# Substitutions in a nanobody designed against topoisomerase II

The target sequence, from a gammaproteobacterial topoisomerase II and possibly a single domain of it: MSQRIVVDIHLSAEEYLRYYRGEIKLVQATSVDGRRVRFPANVLQHVIGHDGIHGRYAIEFDGDGRFQSIKRVD

The starting binder, a 117-residue nanobody: EVQLVESGGGLVQPGGSLRLSCAASGGTISLGVIGWFRQAPGKEREFVAAILVRIGLTAYADSVKGRFTISADNSKNTAYLQMNSLKPEDTAVYYCAKFRDFGYDDWGQGTLVTVSS

This is the structural model for those sequences.
């Protein structure tokens, strides 16, 4: 059973790369319903640009919590 | 899983330059992050630079900013570290690594860089 959460993400490119410096392994974001969620930084690798990530995204996970997809929404 | 082989290390005088290569096989680097790390004798391994290969987004340790440049060539499945204005404190074994879901899990064997007059 997959799970879907909608989050607002505002990260600069430099902030995103801190995860790949080895400083932090998980991205923390807040869902639109106020919950804190944490997920691996590689979830964002296909949507990050040179201006970072700024927007609302739907993230899908499978029943084991593994990343399935990410898509901009709004 | 990706196999990584570093090359390009050697002995260089202070102020000199070297270019390190990280050749990958068994998988592509085009969809991931490649990092360079270094370890001097008696010290912990430290981060040097990383590149998100898809868009060329880079990060550097403060100690190497302005002197080192990380890059990648997807056609050769290879990442590079151009090291300019080398100092004795840059002496270390340099490792390239590929980031997987939760950390750097694919590592090369390392290439030795010695900066000495």
């Amino acid at each position: 059973m997959s799970q879907r959460i909608v989050v607002d993400i505002h990260l600069s490119a430099e902030e995103y790369l801190r995860y790949y410096r080895g400083e932090i392994k998980l991205v923390q974001a807040t869902s639109v319903d106020g919950r804190r969620v944490r997920f691996p930084a590689n979830v964002l690798q296909h949507v990050i640009g040179h201006d970072g990530i700024h927007g609302r995204y739907a993230i899908e996970f499978d029943g084991d919590g593994r990343f399935q997809s990410i898509k901009r929404v709004d | 899983e990706v196999q990584l082989v570093e090359s390009g290390g050697g002995l260089v005088q202070p102020g000199g330059s070297l270019r390190l290569s990280c050749a990958a096989s068994g998988g592509t680097i085009s969809l991931g992050v490649i990092g360079w790390f270094r370890q001097a004798p008696g010290k912990e391994r430290e981060f040097v630079a990383a590149i998100l290969v898809r868009i060329g987004l880079t990060a550097y340790a403060d100690s190497v900013k302005g002197r080192f440049t990380i890059s990648a060539d997807n056609s050769k499945n290879t990442a590079y570290l151009q090291m300019n204005s080398l100092k004795p404190e840059d002496t270390a074994v340099y490792y390239c690594a590929k980031f997987r879901d939760f950390g750097y899990d694919d590592w090369g064997q390392g290439t030795l860089v010695t900066v000495s007059s």

The site comprised the target's helical stretches around Ala13 to Tyr20 and Asn42 to Val47, together with the loops that follow them. At the outset, the binder's Val33, Phe99 and Tyr104 gathered around target Tyr20. Its CDR2 loop reached from target Leu17 to His50, while its framework met target Arg21.

Residues are numbered sequentially along each chain, without an antibody numbering scheme, and every substitution was in the binder. All structures and binding effects here were computed, and only experiments could confirm them.

Design 1. In silico, the affinity of the p.Arg54Ser + p.Tyr104Trp variant declined relative to the starting design. Arg54 in CDR2 had hydrogen-bonded to the target backbone at Gln45 and Ile48, and Tyr104 in CDR3 had done so at target Tyr20. Serine lacks arginine's reach and tryptophan lacks tyrosine's hydroxyl, but no reliable pose emerged to show which mattered.

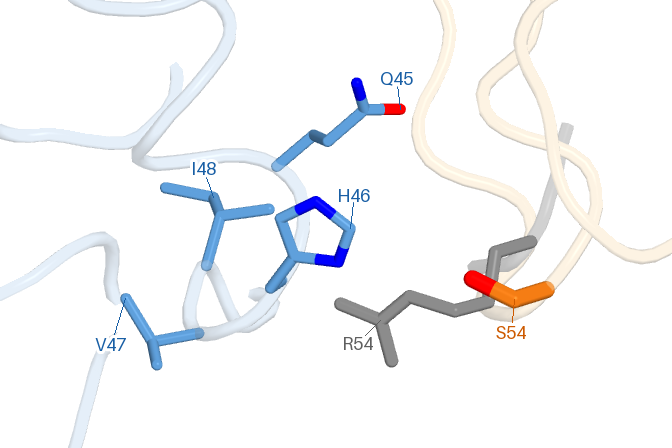
The p.Arg54Ser substitution beside target residues Gln45 to Ile48, with the old side chain gray, the new one orange and the target's residues blue. Throughout, dashed lines are the polar contacts of just the one model drawn; the text counts only contacts that most of the models share.

Design 2. Computationally, the binder carrying p.Val33Phe + p.Asp101Asn bound less favorably than the starting design. Val33 in CDR1 had rested against target Tyr20, and Asp101 in CDR3 had hydrogen-bonded to target Asn42. A phenyl ring may have been too bulky there, although the uncertain pose left either substitution a possible cause.

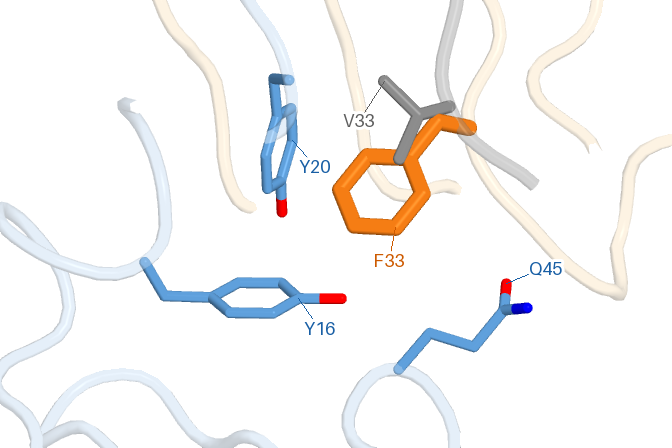
The p.Val33Phe substitution with target Tyr16, Tyr20 and Gln45.

Design 3. In this model, p.Ile55Tyr + p.Phe102Leu appeared to leave the binder worse at binding the target. Ile55 in CDR2 had lain against target Ile48 and Gly49, and Phe102 in CDR3 against target Leu26 and Pro40. Both nonpolar contacts were reshaped at once, and the variant could not be placed with confidence.

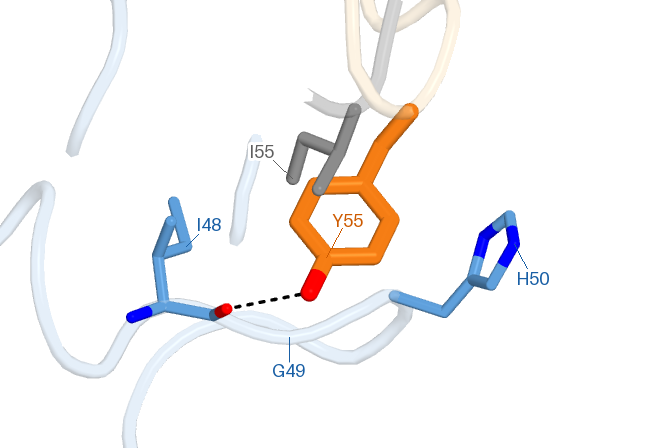
The p.Ile55Tyr substitution with target Ile48, Gly49 and His50.

Design 4. The predicted outcome of p.Asp101Gly was a complex of about the same stability. The aspartate's hydrogen bond to target Asn42 disappeared, and glycine only grazed target Pro40 and Asn42. That bond apparently contributed little, as is common for polar contacts that compete with water. The starting design remained the best so far.

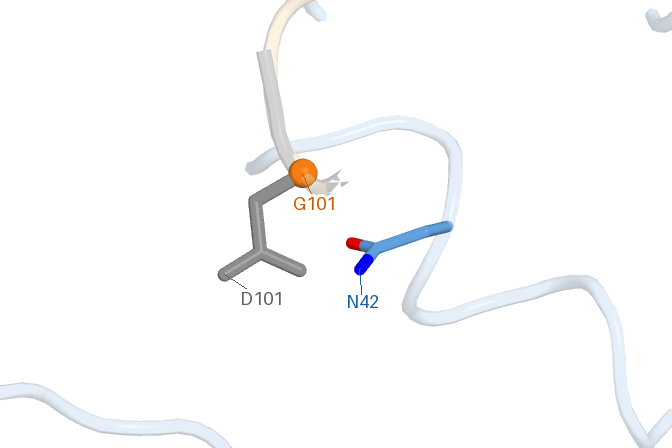
The p.Asp101Gly substitution with target Asn42.

Design 5. In silico, the p.Gly32His + p.Leu57Gln variant lost affinity relative to the starting design. Gly32 in CDR1 had just brushed target Gln45, while Leu57 in CDR2 had covered target Ala13 and Leu17. One position gained a ring and the other a long polar side chain, and without a dependable pose the contacts could not explain the result.

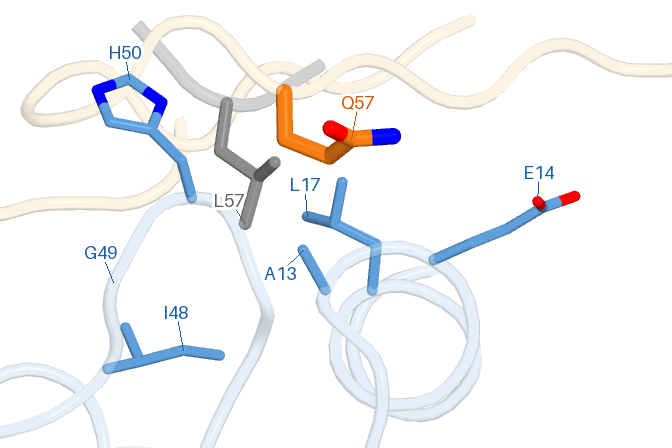
The p.Leu57Gln substitution with target Ala13, Glu14, Leu17 and Ile48 to His50.

Design 6. Computationally, the binder carrying p.Leu57Thr + p.Phe99Ser bound far more favorably than the starting design. Thr57 touched target Ala13 and Glu14, giving up the leucine's contact with Leu17. In CDR3, Ser99 still met target Tyr20, as the phenylalanine had. The binder's Val33 and Ala50 now reached target Leu17, and its Leu31 reached target Gln45, although Arg54 and Asp101 each lost a hydrogen bond. Smaller side chains may have let the binder settle more snugly, but neither substitution could be credited alone. Both were carried forward.

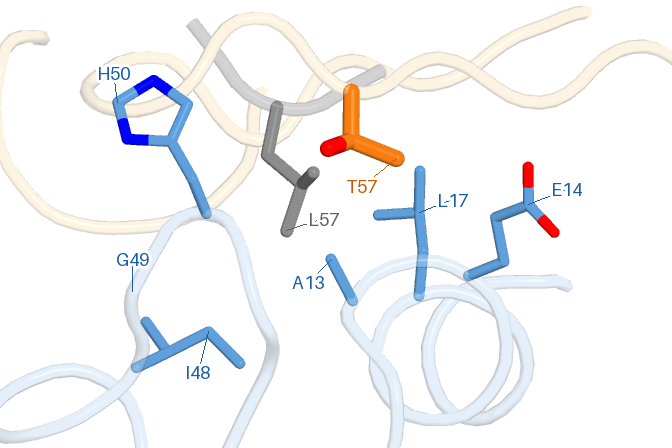
The p.Leu57Thr substitution with target Ala13, Glu14, Leu17 and Ile48 to His50.

Design 7. In this model, p.Gly32Ala + p.Ile55Arg appeared to leave the binder much worse at binding than design 6, the best design so far. Gly32 had been at the edge of target Gln45, and Ile55 had fitted against the target's Ile48 to His50. No trustworthy pose was found. Either a charge on that loop surface or a less flexible CDR1 might have been responsible.

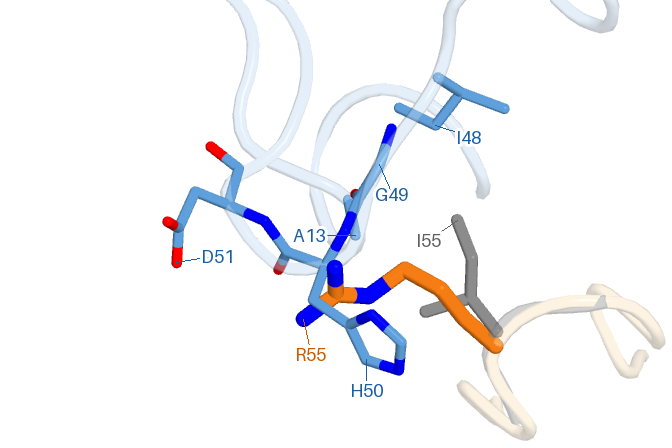
The p.Ile55Arg substitution, with the variant laid onto the earlier design's pose, beside target Ala13 and Ile48 to Asp51.

Design 8. The predicted outcome of p.Asp101Asn + p.Gly103Asp was a strongly destabilized complex. Asp101 had made only glancing contact, whereas the backbone of Gly103, also in CDR3, had hydrogen-bonded to target Asn42. This made position 103 the likelier cause, though the variant had no clear pose to confirm it.

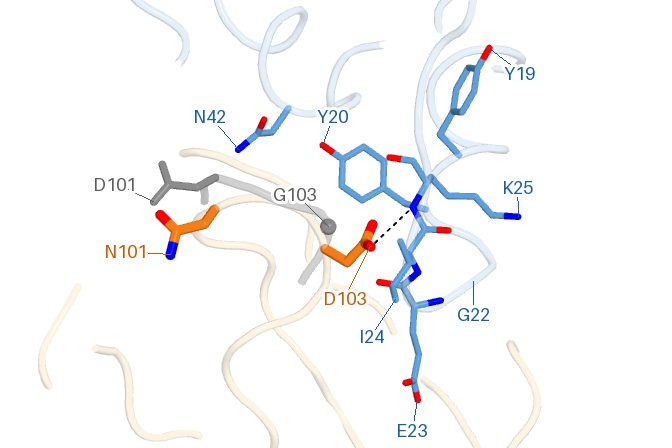
The p.Gly103Asp and p.Asp101Asn substitutions with target Tyr19, Tyr20, Gly22 to Lys25 and Asn42.

Design 9. In silico, the p.Gly35Arg variant's affinity fell below that of the best design so far. Gly35 in CDR1 had made no lasting contact. The arginine hydrogen-bonded to the target backbone at Tyr20 and Gly22, and the binder's Arg45 gained a salt bridge with target Glu23. However, Arg35 also lay close to the positive charge of target Lys25, and the binder's Arg100 and Gly103 lost backbone hydrogen bonds to target Gln45 and Asn42, respectively. Repulsion and a disturbed CDR3 plausibly outweighed the gains.

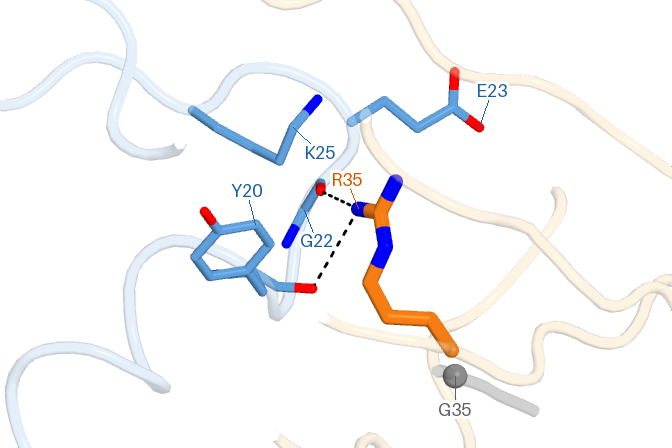
The p.Gly35Arg substitution with target Tyr20, Gly22, Glu23 and Lys25.

Design 10. Computationally, the binder carrying p.Gly103Thr bound far less favorably than the best design so far. The glycine's backbone had bonded to target Asn42, and with threonine the binder had no well-defined pose. As this was the only change, it suggested that CDR3 needed glycine's small size or backbone freedom here.

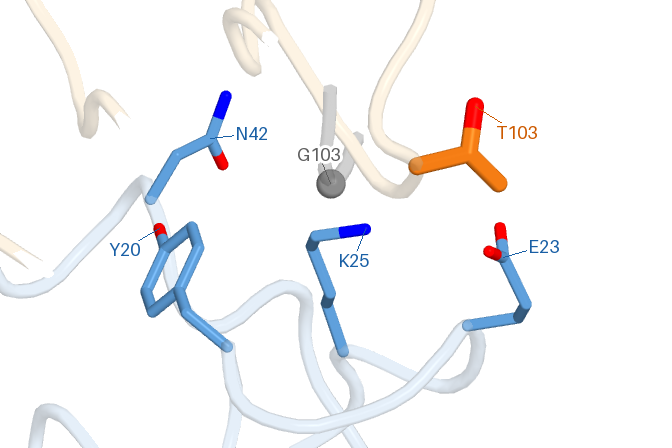
The p.Gly103Thr substitution with target Tyr20, Glu23, Lys25 and Asn42.

Design 11. In this model, p.Arg100Gly + p.Gly103Asp appeared to weaken binding. Position 100 in CDR3 kept its backbone hydrogen bond to target Asn42 but lost the one to Gln45. Position 103 traded its bond to target Asn42 for a salt bridge with target Lys25, and the binder's Ala50 left target Leu17. The charge pair, even with new backbone bonds from the binder's Ile55 and Asp101, seemingly did not repay these losses.

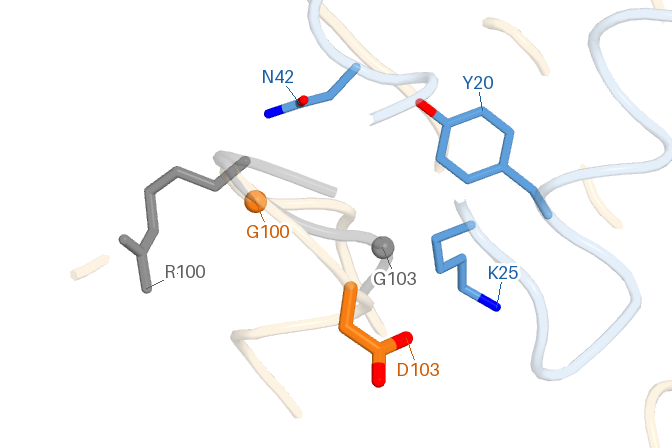
The p.Gly103Asp and p.Arg100Gly substitutions with target Tyr20, Lys25 and Asn42.

Design 12. The predicted outcome of p.Leu31Asn + p.Thr57Val was a far less stable complex. Asn31 in CDR1 hardly reached target Gln45, against which the leucine had packed. Valine resembles threonine without the hydroxyl, and it shifted from target Glu14 to Leu17 while keeping Ala13. Meanwhile, the binder's Ala50 lost target Leu17 and its Leu52 lost target Ile48. Hydrogen bonds were both gained and lost, so poorer packing was a plausible cause, attributable to either substitution.

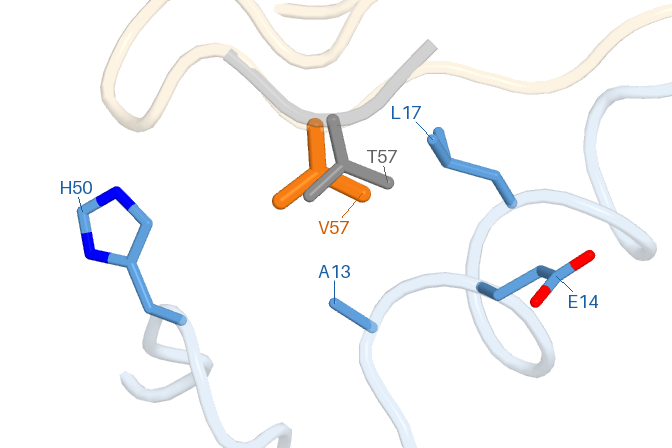
The p.Thr57Val substitution with target Ala13, Glu14, Leu17 and His50.

Design 13. In silico, the affinity of the p.Arg100Gly + p.Phe102Tyr variant dropped far below that of the best design so far. Gly100 retained neither backbone hydrogen bond to target Asn42 and Gln45. Tyr102 kept the phenylalanine's contact with target Pro40 but lost Leu26, and the binder's Gly103 no longer bonded to target Asn42. Together, the changes seemed to loosen the hold of CDR3 on that helix.

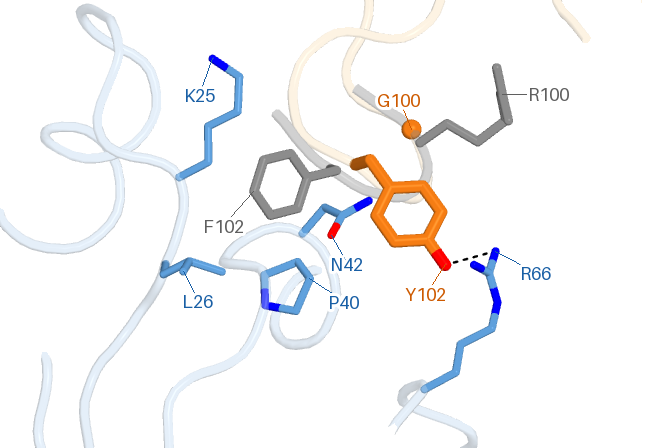
The p.Phe102Tyr and p.Arg100Gly substitutions with target Lys25, Leu26, Pro40, Asn42 and Arg66.

Design 14. Computationally, the binder carrying p.Leu52Ile bound more favorably than design 6. Leu52 in CDR2 had touched target Tyr16 and Ile48, and isoleucine kept both while adding Ala13 and Leu17. The two side chains are the same size, so branching nearer the backbone probably suited the shape of this hydrophobic patch better. This became the best design so far.

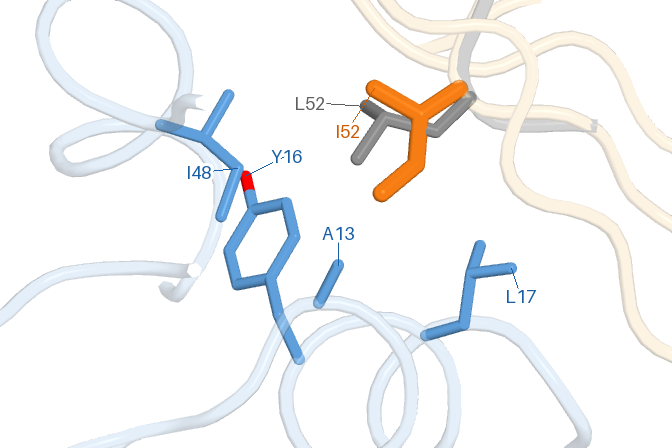
The p.Leu52Ile substitution with target Ala13, Tyr16, Leu17 and Ile48.

Design 15. In this model, p.Gly35Arg + p.Thr57Leu appeared to leave the binder much worse at binding the target. Where glycine had made no steady contact, Arg35 again bonded to the target backbone at Tyr20 and Gly22, and again approached target Lys25. Leu57 added target Leu17 to the threonine's contact with Ala13, but the binder's Val33 lost target Leu17 and its Ile52 lost target Ala13. The larger leucine may have displaced its neighbors, adding to the charge repulsion.

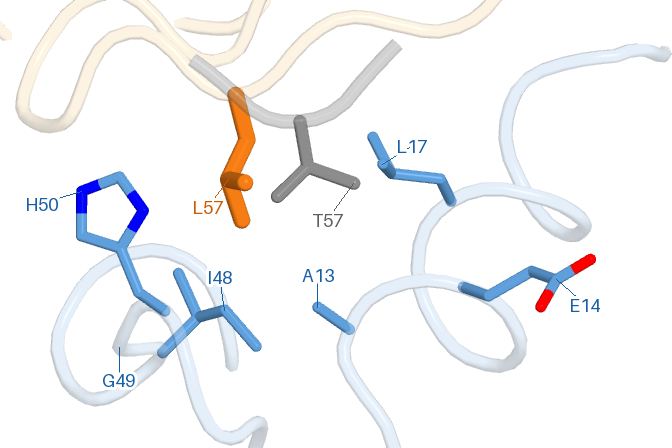
The p.Thr57Leu substitution with target Ala13, Glu14, Leu17 and Ile48 to His50.

Design 16. The predicted outcome of p.Gly35Arg + p.Tyr104Gly was a more stable complex than that of design 14. Tyr104 had packed against target Tyr20 and hydrogen-bonded to its backbone. Arg35 now did both, and also bonded to target Gly22 and leaned on Ile24, without the close approach to Lys25. Gly104 made a backbone hydrogen bond to target Asn42, and Asp101 made one to target His46, while the binder's Leu31, Val33 and Ser99 gave up some packing. Removing the tyrosine probably made room for the arginine, though p.Tyr104Gly was never tried alone. Both substitutions were carried forward.

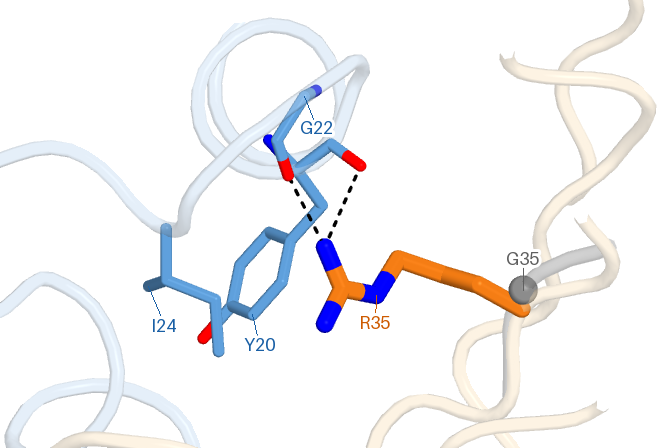
The p.Gly35Arg substitution with target Tyr20, Gly22 and Ile24.

Design 17. In silico, the p.Ile55Tyr variant's affinity declined relative to the best design so far. Tyrosine kept the isoleucine's contacts with target Gly49 and His50, and added packing and a hydrogen bond at target Ile48. Yet the binder's Ile52 lost target Tyr16 and Ile48, and its Arg35 moved from target Ile24 toward Lys25. The ring apparently gained locally by shifting the rest of the interface.

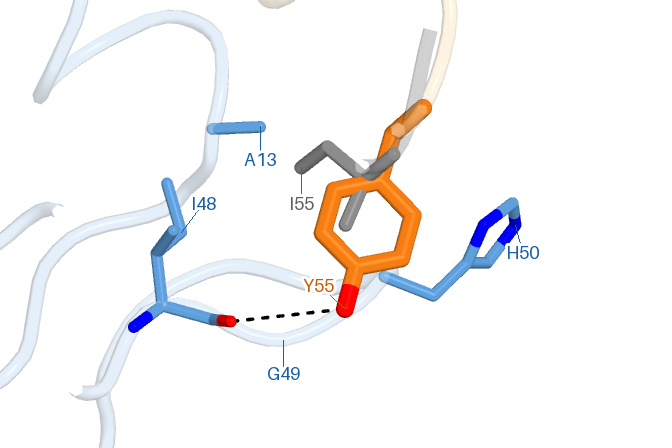
The p.Ile55Tyr substitution with target Ala13, Ile48, Gly49 and His50.

Design 18. Computationally, the binder carrying p.Arg54Ser bound comparably to the best design so far. Arg54 had packed against target Ile48 and bonded to its backbone, whereas serine scarcely touched it. Those contacts therefore seemed dispensable in this setting, and the substitution was not kept.

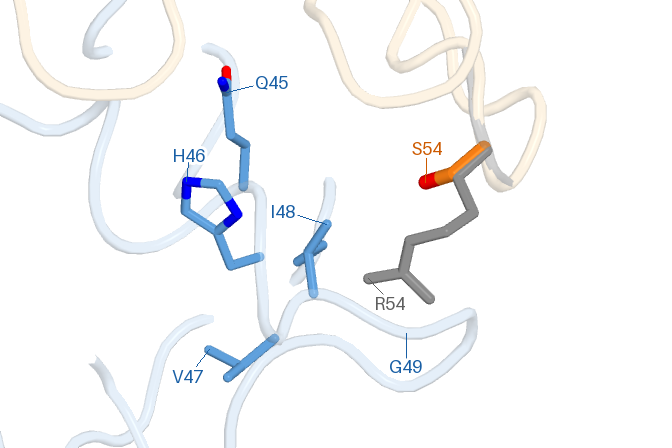
The p.Arg54Ser substitution with target residues Gln45 to Gly49.

The best design overall was design 16, carrying p.Gly35Arg + p.Leu52Ile + p.Leu57Thr + p.Phe99Ser + p.Tyr104Gly. It had a confidently modelled interface and was predicted to bind far better than the starting design.

Its sequence: EVQLVESGGGLVQPGGSLRLSCAASGGTISLGVIRWFRQAPGKEREFVAAIIVRIGTTAYADSVKGRFTISADNSKNTAYLQMNSLKPEDTAVYYCAKSRDFGGDDWGQGTLVTVSS

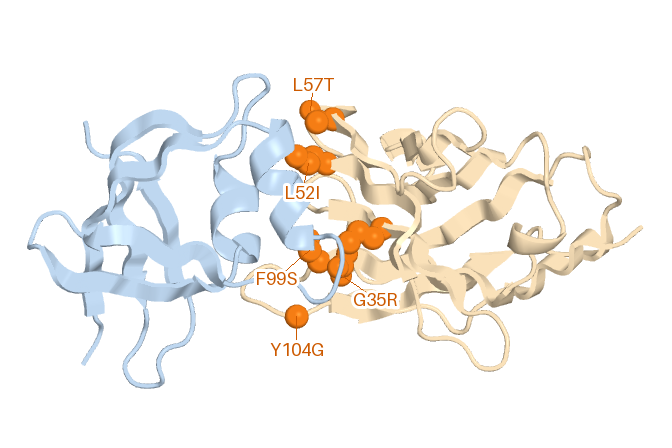
The whole final complex, with the target pale blue, the binder pale orange and the side chains that differ from the start shown as orange spheres.

What, then, did this target want? In CDR2, the predictions favored isoleucine at 52, against target Tyr16, Leu17 and Ile48, and isoleucine over tyrosine at 55, against target Gly49 and His50. They favored small, polar threonine at 57, beside target Ala13 and Glu14, and serine at 99, which finally hydrogen-bonded to target Gln45, although these two arrived together. Around target Tyr20 and Gly22, they favored arginine at 35, but only when paired with glycine at 104. The binder's Val33 stayed on target Tyr20, and its framework residues Phe37, Phe47 and Tyr60 held target Arg21.

Along the target's Asn42 to His46, the predictions favored a CDR3 that bonded through its backbone, with glycine retained at 103. The side chains at binder positions 54 and 101 seemed to matter little where each was changed alone. The models argued against bringing a positive charge near target Lys25, and against extra bulk or new polar contacts that came at the cost of the packing around target Leu17 and Ile48.